Engineer: The target is a putative decoration protein: MAITEVFTHKQPLGNSDPAHTAYGPGELTASTPAMTPLMLDATSGKLTVWDGAHAGAATGILAVTADQNSAELAFYKSGSFRIEDVLWPSAVTDENIKRNAFAGTAISIV

The starting antibody Fv, its heavy (H:) and light (L:) chains each numbered sequentially, is: VH: EVTLKESGPALVKPTQTLTLTCTFSGFSLTTTSDEIGWIRQPPGKALEWLANIYGNDNKKYNPSLKNRLTISKDTSKNQVVLTMTNMDPVDTATYYCARVEIFGFAVWGQGTMVTVSS VL: DIQMTQSPSSLSASVGDRVTITCLASEDIHLRLAWYQQKPGKAPKLLIYAADVLQSGVPSRFSGSGSGTDYTLTISSLQPEDFATYYCQQDKKTPWTFGGGTKVEIK

Folding the sequences together gives this model.
Amino acid sequence: MAITEVFTHKQPLGNSDPAHTAYGPGELTASTPAMTPLMLDATSGKLTVWDGAHAGAATGILAVTADQNSAELAFYKSGSFRIEDVLWPSAVTDENIKRNAFAGTAISIV
Amino acid sequence: EVTLKESGPALVKPTQTLTLTCTFSGFSLTTTSDEIGWIRQPPGKALEWLANIYGNDNKKYNPSLKNRLTISKDTSKNQVVLTMTNMDPVDTATYYCARVEIFGFAVWGQGTMVTVSS
Amino acid sequence: DIQMTQSPSSLSASVGDRVTITCLASEDIHLRLAWYQQKPGKAPKLLIYAADVLQSGVPSRFSGSGSGTDYTLTISSLQPEDFATYYCQQDKKTPWTFGGGTKVEIK
């Protein structure tokens, strides 16, 4: 049986560091496209859309489009991603906030 | 249920300042991710973005109109105010306020028609 | 500024037809594209955001596709309530800009 939670592929953008995926509990409030930054809700501990207000708080990148009915989310926990390929919240336009959104994680913004 | 409604004068004379108010309900404009914008549409023409304001009071303006536009909010009244100076007949349009939820302007007011003429 | 070019500017179609509307951006907008429907005298209604994500409450006959500079709205089986003007809009770079619109009329 194939491994259901982790797949690895060469990043077509950025460097050769492979992205690794995981699954985690989610609490999305609407249909959310793949490549959206995620954060952990401080109260529930579940994955939500990164709000852009807490610099360095992004913990993963949504790997598969999901919605409010998705109890678990597939997300990238590592890898190098081009800044232009990430679907940043519209409120976040500062490049420094984007580049440091995942500081302290295995995700690099290039 | 999220709603927005525009209010202001229907008629403005050239050179006067237009003040429009967007009154909203069903959400608070208090965090970085909360966002309301203003968009206008001249009769029979395409939509034109004017300005956005965020819950943290950050603002973005259309550069072609930047020196004429001011956007502000009063969170205690659930209002956003747009001011546009030196009105001209070419500014005749329907003016909308709208809320961004995650991406895109998801909820719009009904619009208010503003005519600029002598 | 990023210019958004829609085509066609208008089209005539019958109920049940498959309708395709295109939107070309003057530079790569990396999926940051929305589609709106507008009926006469009414505010625009968001149909699709992030190029292909359907807004809640929008019928599944609407779909979006594309990448880079080229994006498409498709209505798989046109219904009487779909006769309207459609606009694309990018939010990649300020100023946010809209296409010129595509008016879909009864044949």
């Amino acid at each position: 049986m194939a491994i259901t939670e982790v797949f690895t592929h060469k990043q077509p953008l950025g460097n050769s560091d492979p992205a690794h995926t995981a699954y985690g509990p989610g609490e999305l409030t609407a249909s959310t496209p793949a490549m959206t930054p995620l954060m952990l809700d401080a109260t529930s501990g579940k994955l939500t859309v990164w709000d852009g207000a807490h610099a360095g708080a992004a913990t993963g990148i949504l790997a598969v489009t999901a919605d409010q009915n998705s109890a678990e989310l597939a997300f990238y926990k590592s890898g190098s991603f081009r800044i232009e390929d990430v679907l940043w919240p519209s409120a976040v336009t500062d490049e420094n906030i984007k580049r440091n959104a995942f500081a302290g994680t295995a995700i690099s913004i290039v | 249920e999220v709603t927005l409604k525009e209010s202001g004068p229907a008629l403005v004379k050239p050179t006067q300042t237009l003040t429009l108010t967007c009154t909203f309900s069903g959400f608070s404009l208090t965090t970085t991710s909360d966002e309301i914008g203003w968009i206008r549409q001249p009769p029979g023409k395409a939509l034109e973005w004017l300005a956005n304001i965020y819950g943290n009071d950050n603002k973005k303006y259309n550069p072609s109109l930047k020196n004429r536009l001011t956007i502000s909010k009063d969170t205690s009244k659930n209002q956003v105010v747009l001011t546009m100076t030196n009105m001209d007949p070419v500014d005749t349009a329907t003016y909308y306020c709208a809320r961004v939820e995650i991406f895109g302007f998801a909820v719009w007011g009904q619009g208010t028609m503003v005519t600029v003429s002598s | 500024d990023i210019q958004m070019t829609q085509s066609p500017s208008s089209l005539s179609a019958s109920v049940g037809d498959r309708v395709t509307i295109t939107c070309l951006a003057s530079e790569d907008i990396h999926l940051r594209l929305a589609w709106y429907q507008q009926k006469p005298g009414k505010a625009p209604k968001l149909l699709i955001y992030a190029a292909d994500v359907l807004q809640s409450g929008v019928p599944s006959r609407f779909s979006g596709s594309g990448s880079g500079t080229d994006y498409t709205l498709t209505i798989s089986s046109l219904q009487p309530e779909d006769f309207a003007t459609y606009y694309c809009q990018q939010d990649k770079k300020t100023p946010w800009t809209f296409g010129g619109g595509t008016k879909v009329e009864i044949k």

Analyst: The structures are modelled, and every effect on binding is a prediction drawn from them, not a measurement.

Engineer: What does histidine in place of H:Val100, in CDR-H3, do?

Analyst: The variant is far less likely to bind, by the model. The valine has no steady contact with the target, yet with histidine there is no reliable bound arrangement. A larger, polar ring may disturb the base of the loop, though the contacts do not show the cause. The starting design remains the baseline.

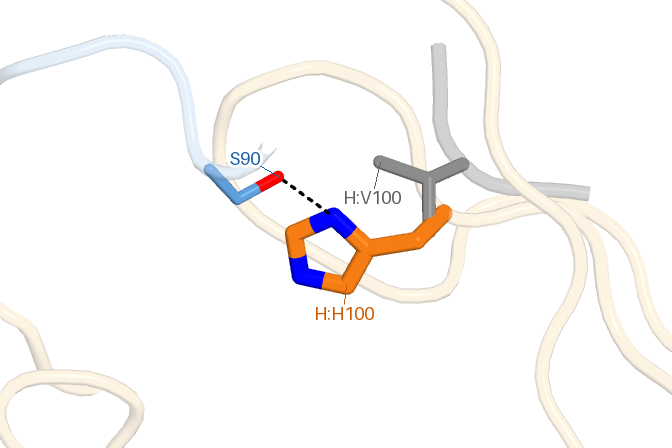
Histidine (orange) in place of H:Val100 (gray), with target Ser90 in blue. In every panel, a dashed line is a polar contact in that particular model; the text goes by what most predictions agree on, which may be fewer bonds.

Engineer: And isoleucine in place of H:Phe103, in the same loop?

Analyst: Computed binding goes down sharply. The phenylalanine rests against target Pro33 and Leu87, and with isoleucine the model cannot place the antibody with confidence. Both side chains are hydrophobic, so this patch seems to need the reach or flat face of the ring as well.

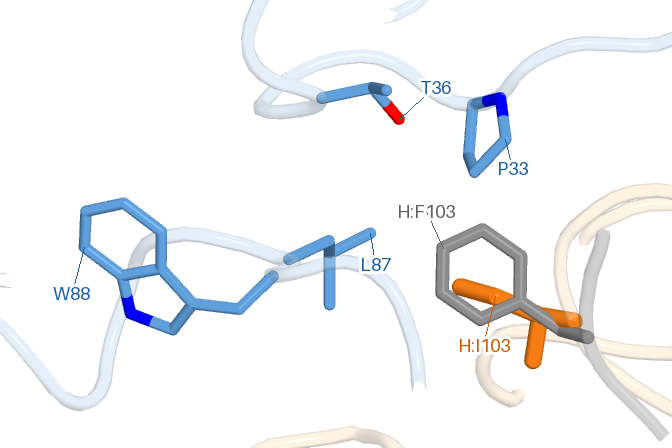
Isoleucine in place of H:Phe103, with target Pro33, Thr36, Leu87 and Trp88.

Engineer: What about threonine in place of H:Ser33, in CDR-H1, together with arginine in place of L:Lys92, in CDR-L3?

Analyst: That is a predicted gain, and both edits enter the baseline. The serine only grazes target Asp51, whereas threonine, with its extra methyl group, sits against it. The arginine just reaches target Glu84, where the lysine has no lasting contact. H:Tyr54 also gains a hydrogen bond to target Ser90. A closer fit may explain the gain, but neither edit can be credited alone.

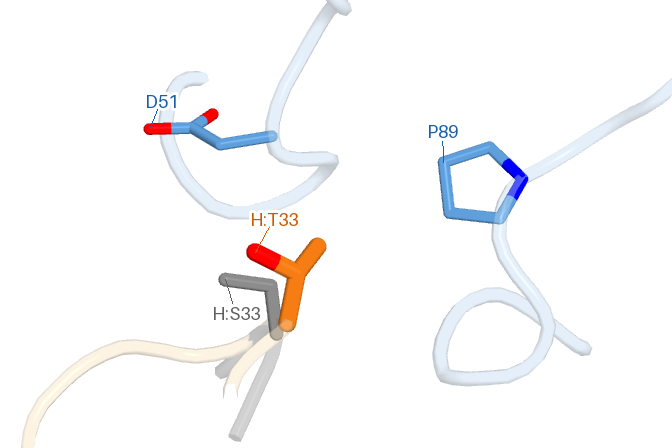
Threonine in place of H:Ser33, with target Asp51 and Pro89.

Engineer: How does tyrosine in place of L:Arg32, in CDR-L1, fare?

Analyst: It is predicted to bind more weakly, so arginine stays. Tyrosine keeps the contact with target Leu87 and the hydrogen bond to the target backbone at Trp88, adding another at Val86. Elsewhere, H:Tyr54 and H:Lys60 lose their bonds to target Ser90, and H:Ile102 moves from target Thr32 to Val49 and Pro89. That rearrangement may cost more than the added bond returns.

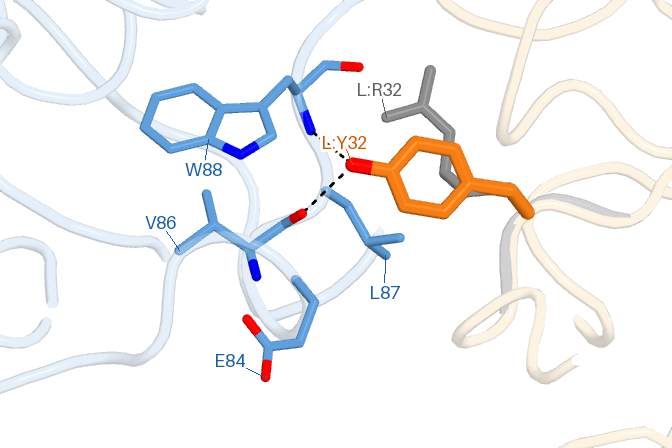
Tyrosine in place of L:Arg32, the old binder overlaid on the new pose, with target Glu84, Val86, Leu87 and Trp88.

Engineer: Phenylalanine in place of H:Tyr54, in CDR-H2?

Analyst: A predicted loss, and the baseline holds. The ring still lies against target Ser90 and Ala91, but without the hydroxyl it cannot hydrogen-bond to the serine. The likely cost is giving up that bond with little to compensate.

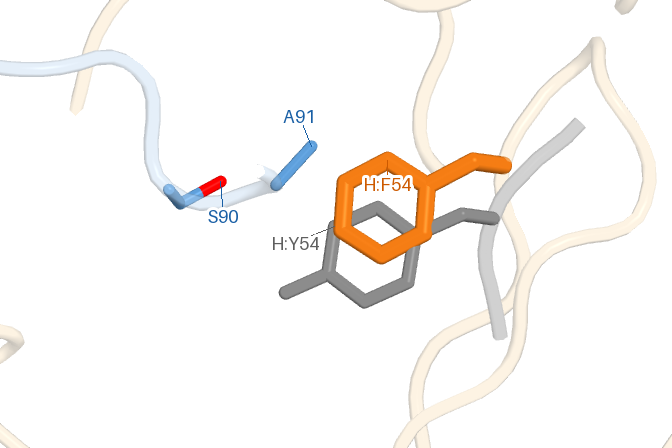
Phenylalanine in place of H:Tyr54, with target Ser90 and Ala91.

Engineer: Take aspartate in place of H:Glu35, in CDR-H1, with alanine in place of H:Lys60, in CDR-H2.

Analyst: Computed binding drops a long way. In the baseline, the glutamate hydrogen-bonds to target Ser90 and the lysine to that residue's backbone. The shorter aspartate only brushes target Ala91, alanine makes no steady contact, and H:Tyr54 loses its bond too. H:Ile102 gains a backbone-to-backbone bond with the serine, apparently too little to replace that polar network. The share of each edit is unclear, and neither is kept.

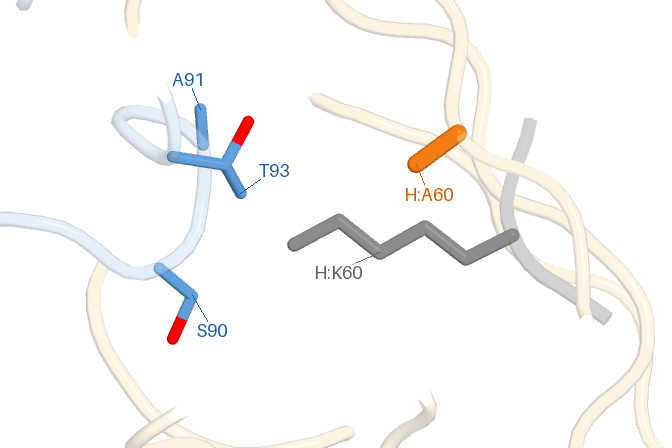
Alanine in place of H:Lys60, with target Ser90, Ala91 and Thr93.

Engineer: What if phenylalanine in place of H:Tyr54 comes with asparagine in place of L:Arg32?

Analyst: By the model, this variant is much less likely to bind. No dependable pose emerges. Since phenylalanine alone gives a smaller loss on the same baseline, asparagine appears to add to the damage. It may be too short to lie along target Leu87 and reach the backbone of target Trp88 as arginine does.

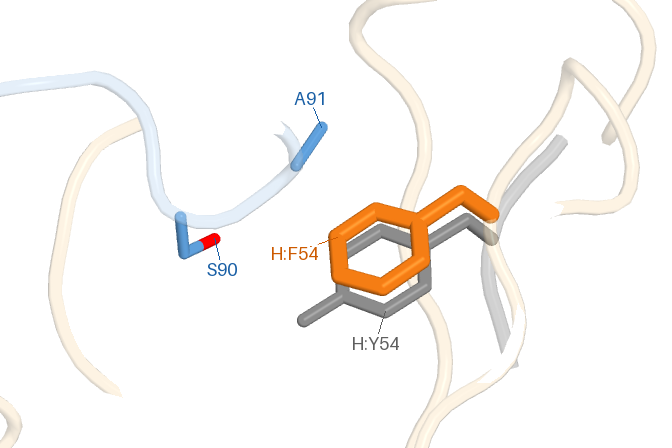
Phenylalanine in place of H:Tyr54 in the paired variant, with target Ser90 and Ala91.

Engineer: And aspartate in place of H:Ile102, in CDR-H3, with lysine in place of L:Arg92?

Analyst: The predicted loss is large, so both are dropped. Isoleucine presses against target Thr32, while aspartate only skims target Val49, Pro89 and Ser90. The lysine gives up the light touch on target Glu84. The antibody shifts, and H:Tyr54 and H:Lys60 lose their bonds to target Ser90. Putting a charge beside nonpolar side chains is plausibly costly, although this pair does not isolate that effect.

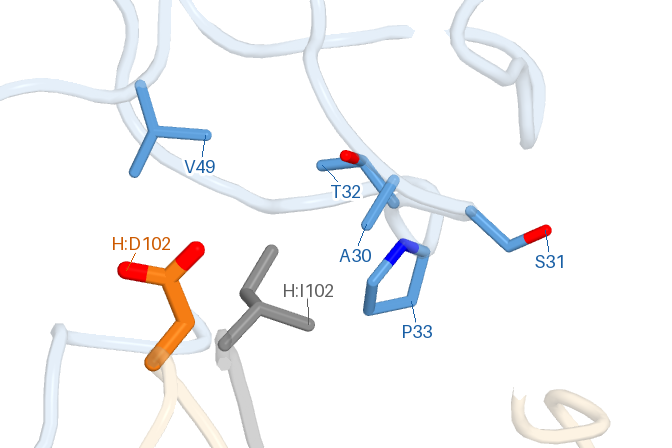
Aspartate in place of H:Ile102, with target Ala30, Ser31, Thr32, Pro33 and Val49.

Engineer: What comes of valine in place of H:Thr32, in CDR-H1, plus glutamine in place of H:Phe103?

Analyst: Binding becomes far less likely, by the model. The baseline has the threonine against target Ala53 and the phenylalanine against target Pro33 and Leu87, but the variant has no trustworthy pose to compare. A polar glutamine would be a poor match for that hydrophobic patch, though the valine may contribute too.

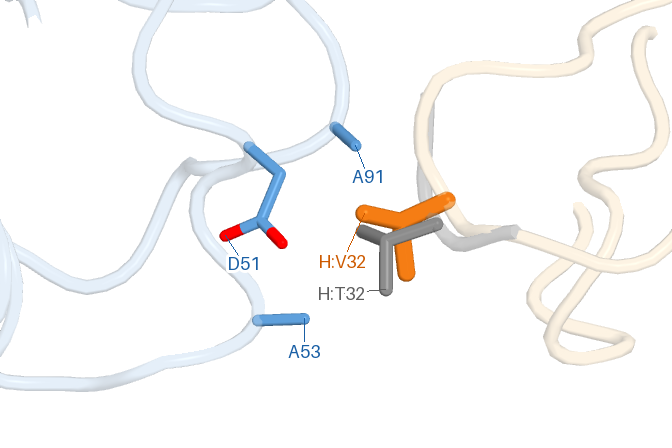
Valine in place of H:Thr32, the variant overlaid on the earlier design's pose, with target Asp51, Ala53 and Ala91.

Engineer: Histidine in place of H:Lys60, along with tyrosine in place of H:Phe103?

Analyst: Computed binding falls steeply, leaving the baseline as it is. The model settles on no convincing complex. Histidine may not reach the backbone of target Ser90 as lysine does, and tyrosine brings a hydroxyl toward the nonpolar target Pro33 and Leu87. Either or both could be responsible.

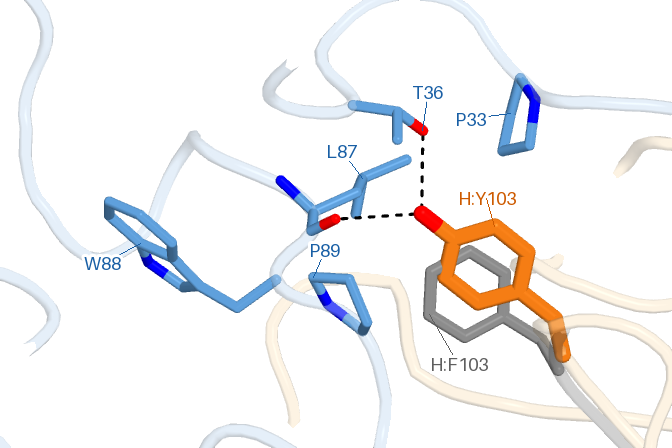
Tyrosine in place of H:Phe103, with target Pro33, Thr36, Leu87, Trp88 and Pro89.

Engineer: How about glycine in place of H:Thr32 and tyrosine in place of H:Thr33?

Analyst: The pair is predicted to bind more weakly, and both threonines stay. Tyrosine keeps the contact with target Asp51, but glycine, having no side chain, loses target Ala53 and only grazes target Asp51 and Ala91. The bonds from H:Tyr54 and H:Lys60 to target Ser90 disappear, and H:Ile102 changes partners. Reshaping this loop seems to unsettle its neighbours.

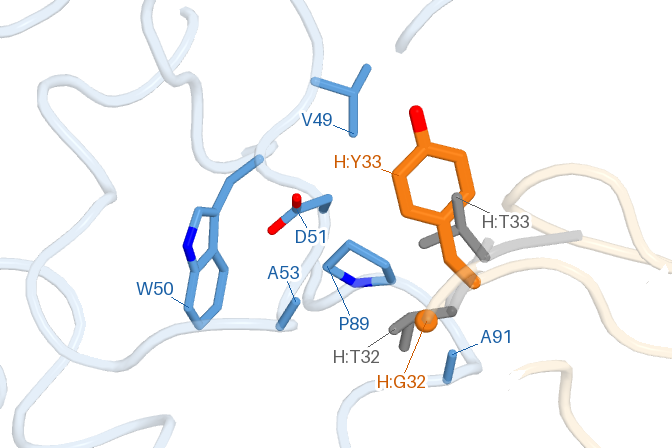
Glycine in place of H:Thr32 and tyrosine in place of H:Thr33, with target residues including Asp51, Ala53, Pro89 and Ala91.

Engineer: What does tyrosine in place of L:His30, in CDR-L1, do?

Analyst: It brings a large predicted loss and is not kept. Histidine both leans on target Glu84 and hydrogen-bonds to its backbone. Tyrosine, which lacks the ring nitrogens, preserves the packing alone. The missing bond is the likeliest cause, and a new contact between H:Ile102 and target Val49 does not offset it.

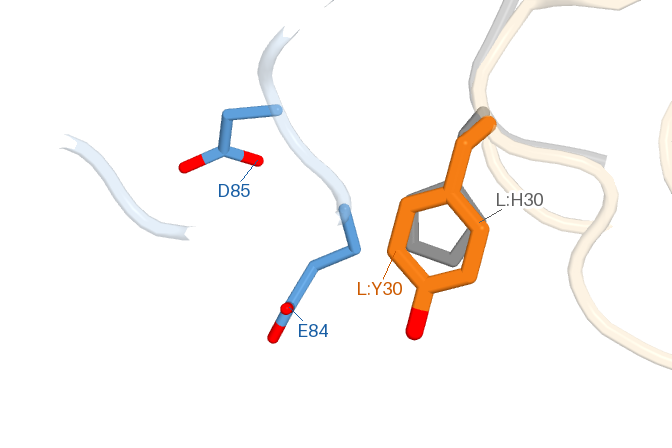
Tyrosine in place of L:His30, with target Glu84 and Asp85.

Engineer: And phenylalanine in place of L:Thr94, in CDR-L3?

Analyst: Computed binding goes up, and this variant becomes the baseline. Threonine has no steady target contact, and the phenylalanine only brushes target Ser90, while H:Lys60 loses its bond to that residue's backbone. The larger ring may fill space at the edge of the interface, but the contacts do not really explain the gain.

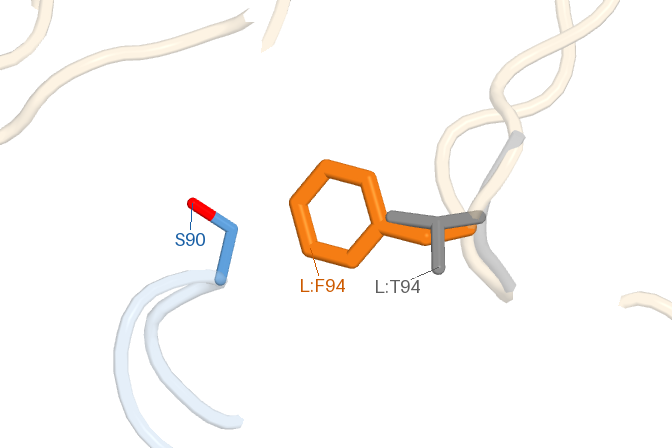
Phenylalanine in place of L:Thr94, with target Ser90.

Engineer: Glycine in place of H:Asn58, in CDR-H2?

Analyst: Predicted binding is about the same, so the baseline keeps asparagine. Its faint contact with target Ala91 vanishes with glycine, which suggests that this contact contributes little.

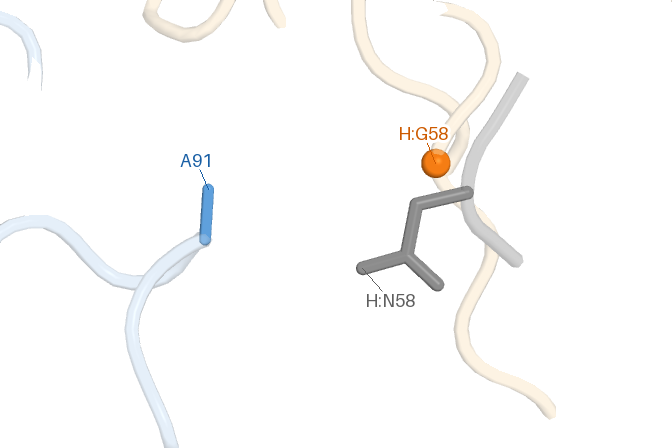
Glycine in place of H:Asn58, with target Ala91.

Engineer: What about tyrosine in place of L:His30 on the present baseline?

Analyst: Here computed binding hardly moves, and histidine stays. In this baseline the histidine lies against target Glu84 without the backbone hydrogen bond, and tyrosine does the same. That fits the earlier loss: the edit seems costly when there is a bond to break and neutral when packing is all that the position supplies.

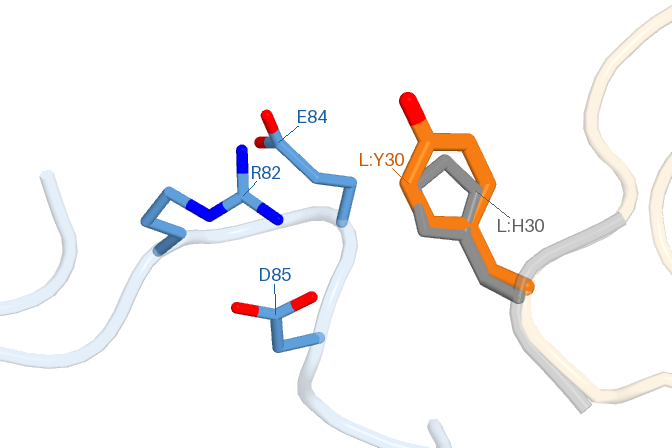
Tyrosine in place of L:His30, with target Arg82, Glu84 and Asp85.

Engineer: How does tryptophan in place of H:Tyr54 compare?

Analyst: It comes out roughly level in predicted binding and is not carried forward. Tryptophan covers target Ser90 and Ala91 but lacks tyrosine's hydrogen bond to the serine, while H:Thr32 gains one to the backbone of target Asp51. The broader ring or that new bond may supply the compensation that phenylalanine lacks, though the two are judged against different baselines.

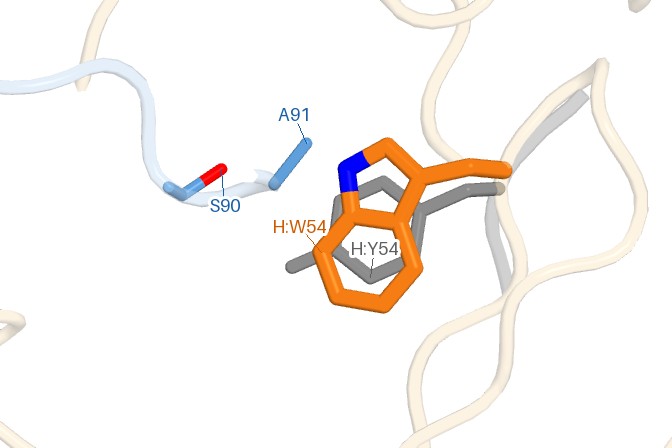
Tryptophan in place of H:Tyr54, with target Ser90 and Ala91.

Engineer: Lysine in place of H:Thr31, in CDR-H1?

Analyst: This variant is predicted to bind more tightly and takes over as the baseline. Neither residue has a steady contact with the target, so the contacts offer no explanation. Longer-range attraction to acidic target residues is possible, but that is conjecture.

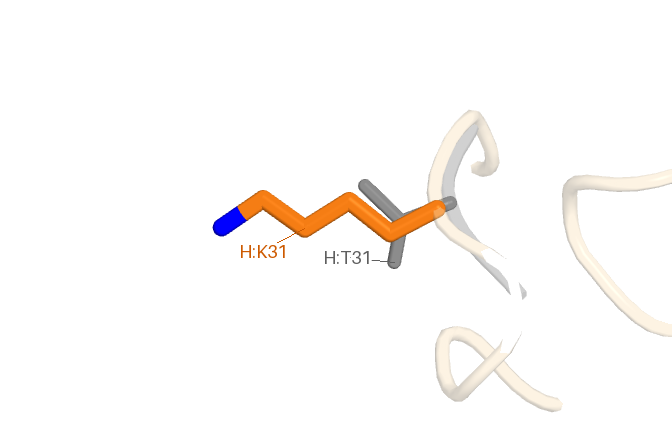
Lysine in place of H:Thr31, with no target residue near enough to be drawn.

Engineer: And threonine in place of L:Trp96, in CDR-L3?

Analyst: Computed binding goes down, so tryptophan stays. Its large ring sits against target Ser90, whereas threonine makes no steady contact, and H:Tyr54 also loses its bond to that serine. The tryptophan probably helps hold the serine where its polar partners can reach it.

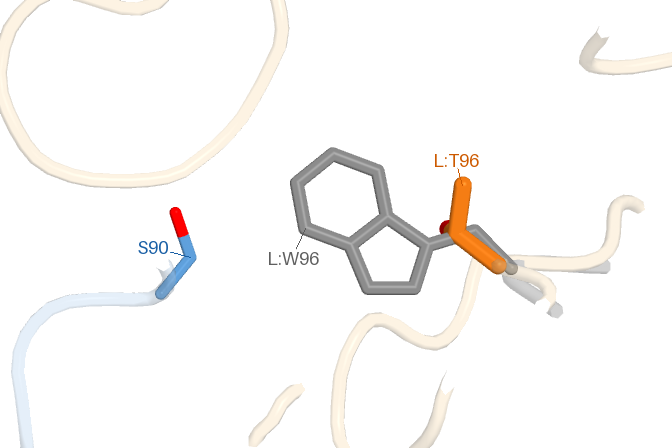
Threonine in place of L:Trp96, with target Ser90.

Engineer: Which design is best overall?

Analyst: The one with lysine in place of H:Thr31, threonine in place of H:Ser33, arginine in place of L:Lys92 and phenylalanine in place of L:Thr94: VH: EVTLKESGPALVKPTQTLTLTCTFSGFSLTKTTDEIGWIRQPPGKALEWLANIYGNDNKKYNPSLKNRLTISKDTSKNQVVLTMTNMDPVDTATYYCARVEIFGFAVWGQGTMVTVSS VL: DIQMTQSPSSLSASVGDRVTITCLASEDIHLRLAWYQQKPGKAPKLLIYAADVLQSGVPSRFSGSGSGTDYTLTISSLQPEDFATYYCQQDRKFPWTFGGGTKVEIK

By the model, it is far more likely to bind than the starting design, and its interface is predicted with confidence. In this complex H:Thr33 meets target Asp51 and Pro89, and L:Arg92 lies against target Glu84 and bonds to its backbone. Target Thr93 receives packing from L:Phe94 and a hydrogen bond from H:Lys60.

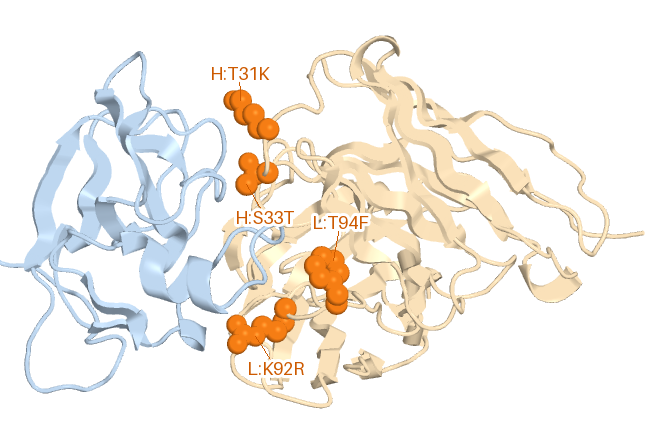
The whole final complex, target in pale blue and binder in pale orange, with side chains that differ from the start as orange spheres.

Engineer: So what does this target want from a binder?

Analyst: The predictions favor a nonpolar ring against target Pro33 and Leu87, supplied by H:Phe103, with the hydrophobic H:Ile102 beside it on target Thr32. Around target Ser90 they favor hydrogen bonds backed by aromatic bulk, from H:Glu35, H:Tyr54 and L:Trp96, with tryptophan tolerated in place of the tyrosine. Along the target stretch from Glu84 to Trp88, they favor side chains that both pack and reach the backbone, as L:Arg32 and L:Arg92 do, with a ring at L:His30. L:Tyr49, L:Ala50 and L:Val53 cover target Ser31 and Pro33, although no variant tests them.

The predictions also favor H:Thr33 in company with L:Arg92 and, for less clear reasons, L:Phe94 and H:Lys31. They argue against replacing H:Phe103 or L:Arg32, shortening the side chains around target Ser90, or putting histidine in place of H:Val100. On the weaker evidence of paired edits, they also disfavor a negative charge at H:Ile102 and drastic size changes at H:Thr32 and H:Thr33.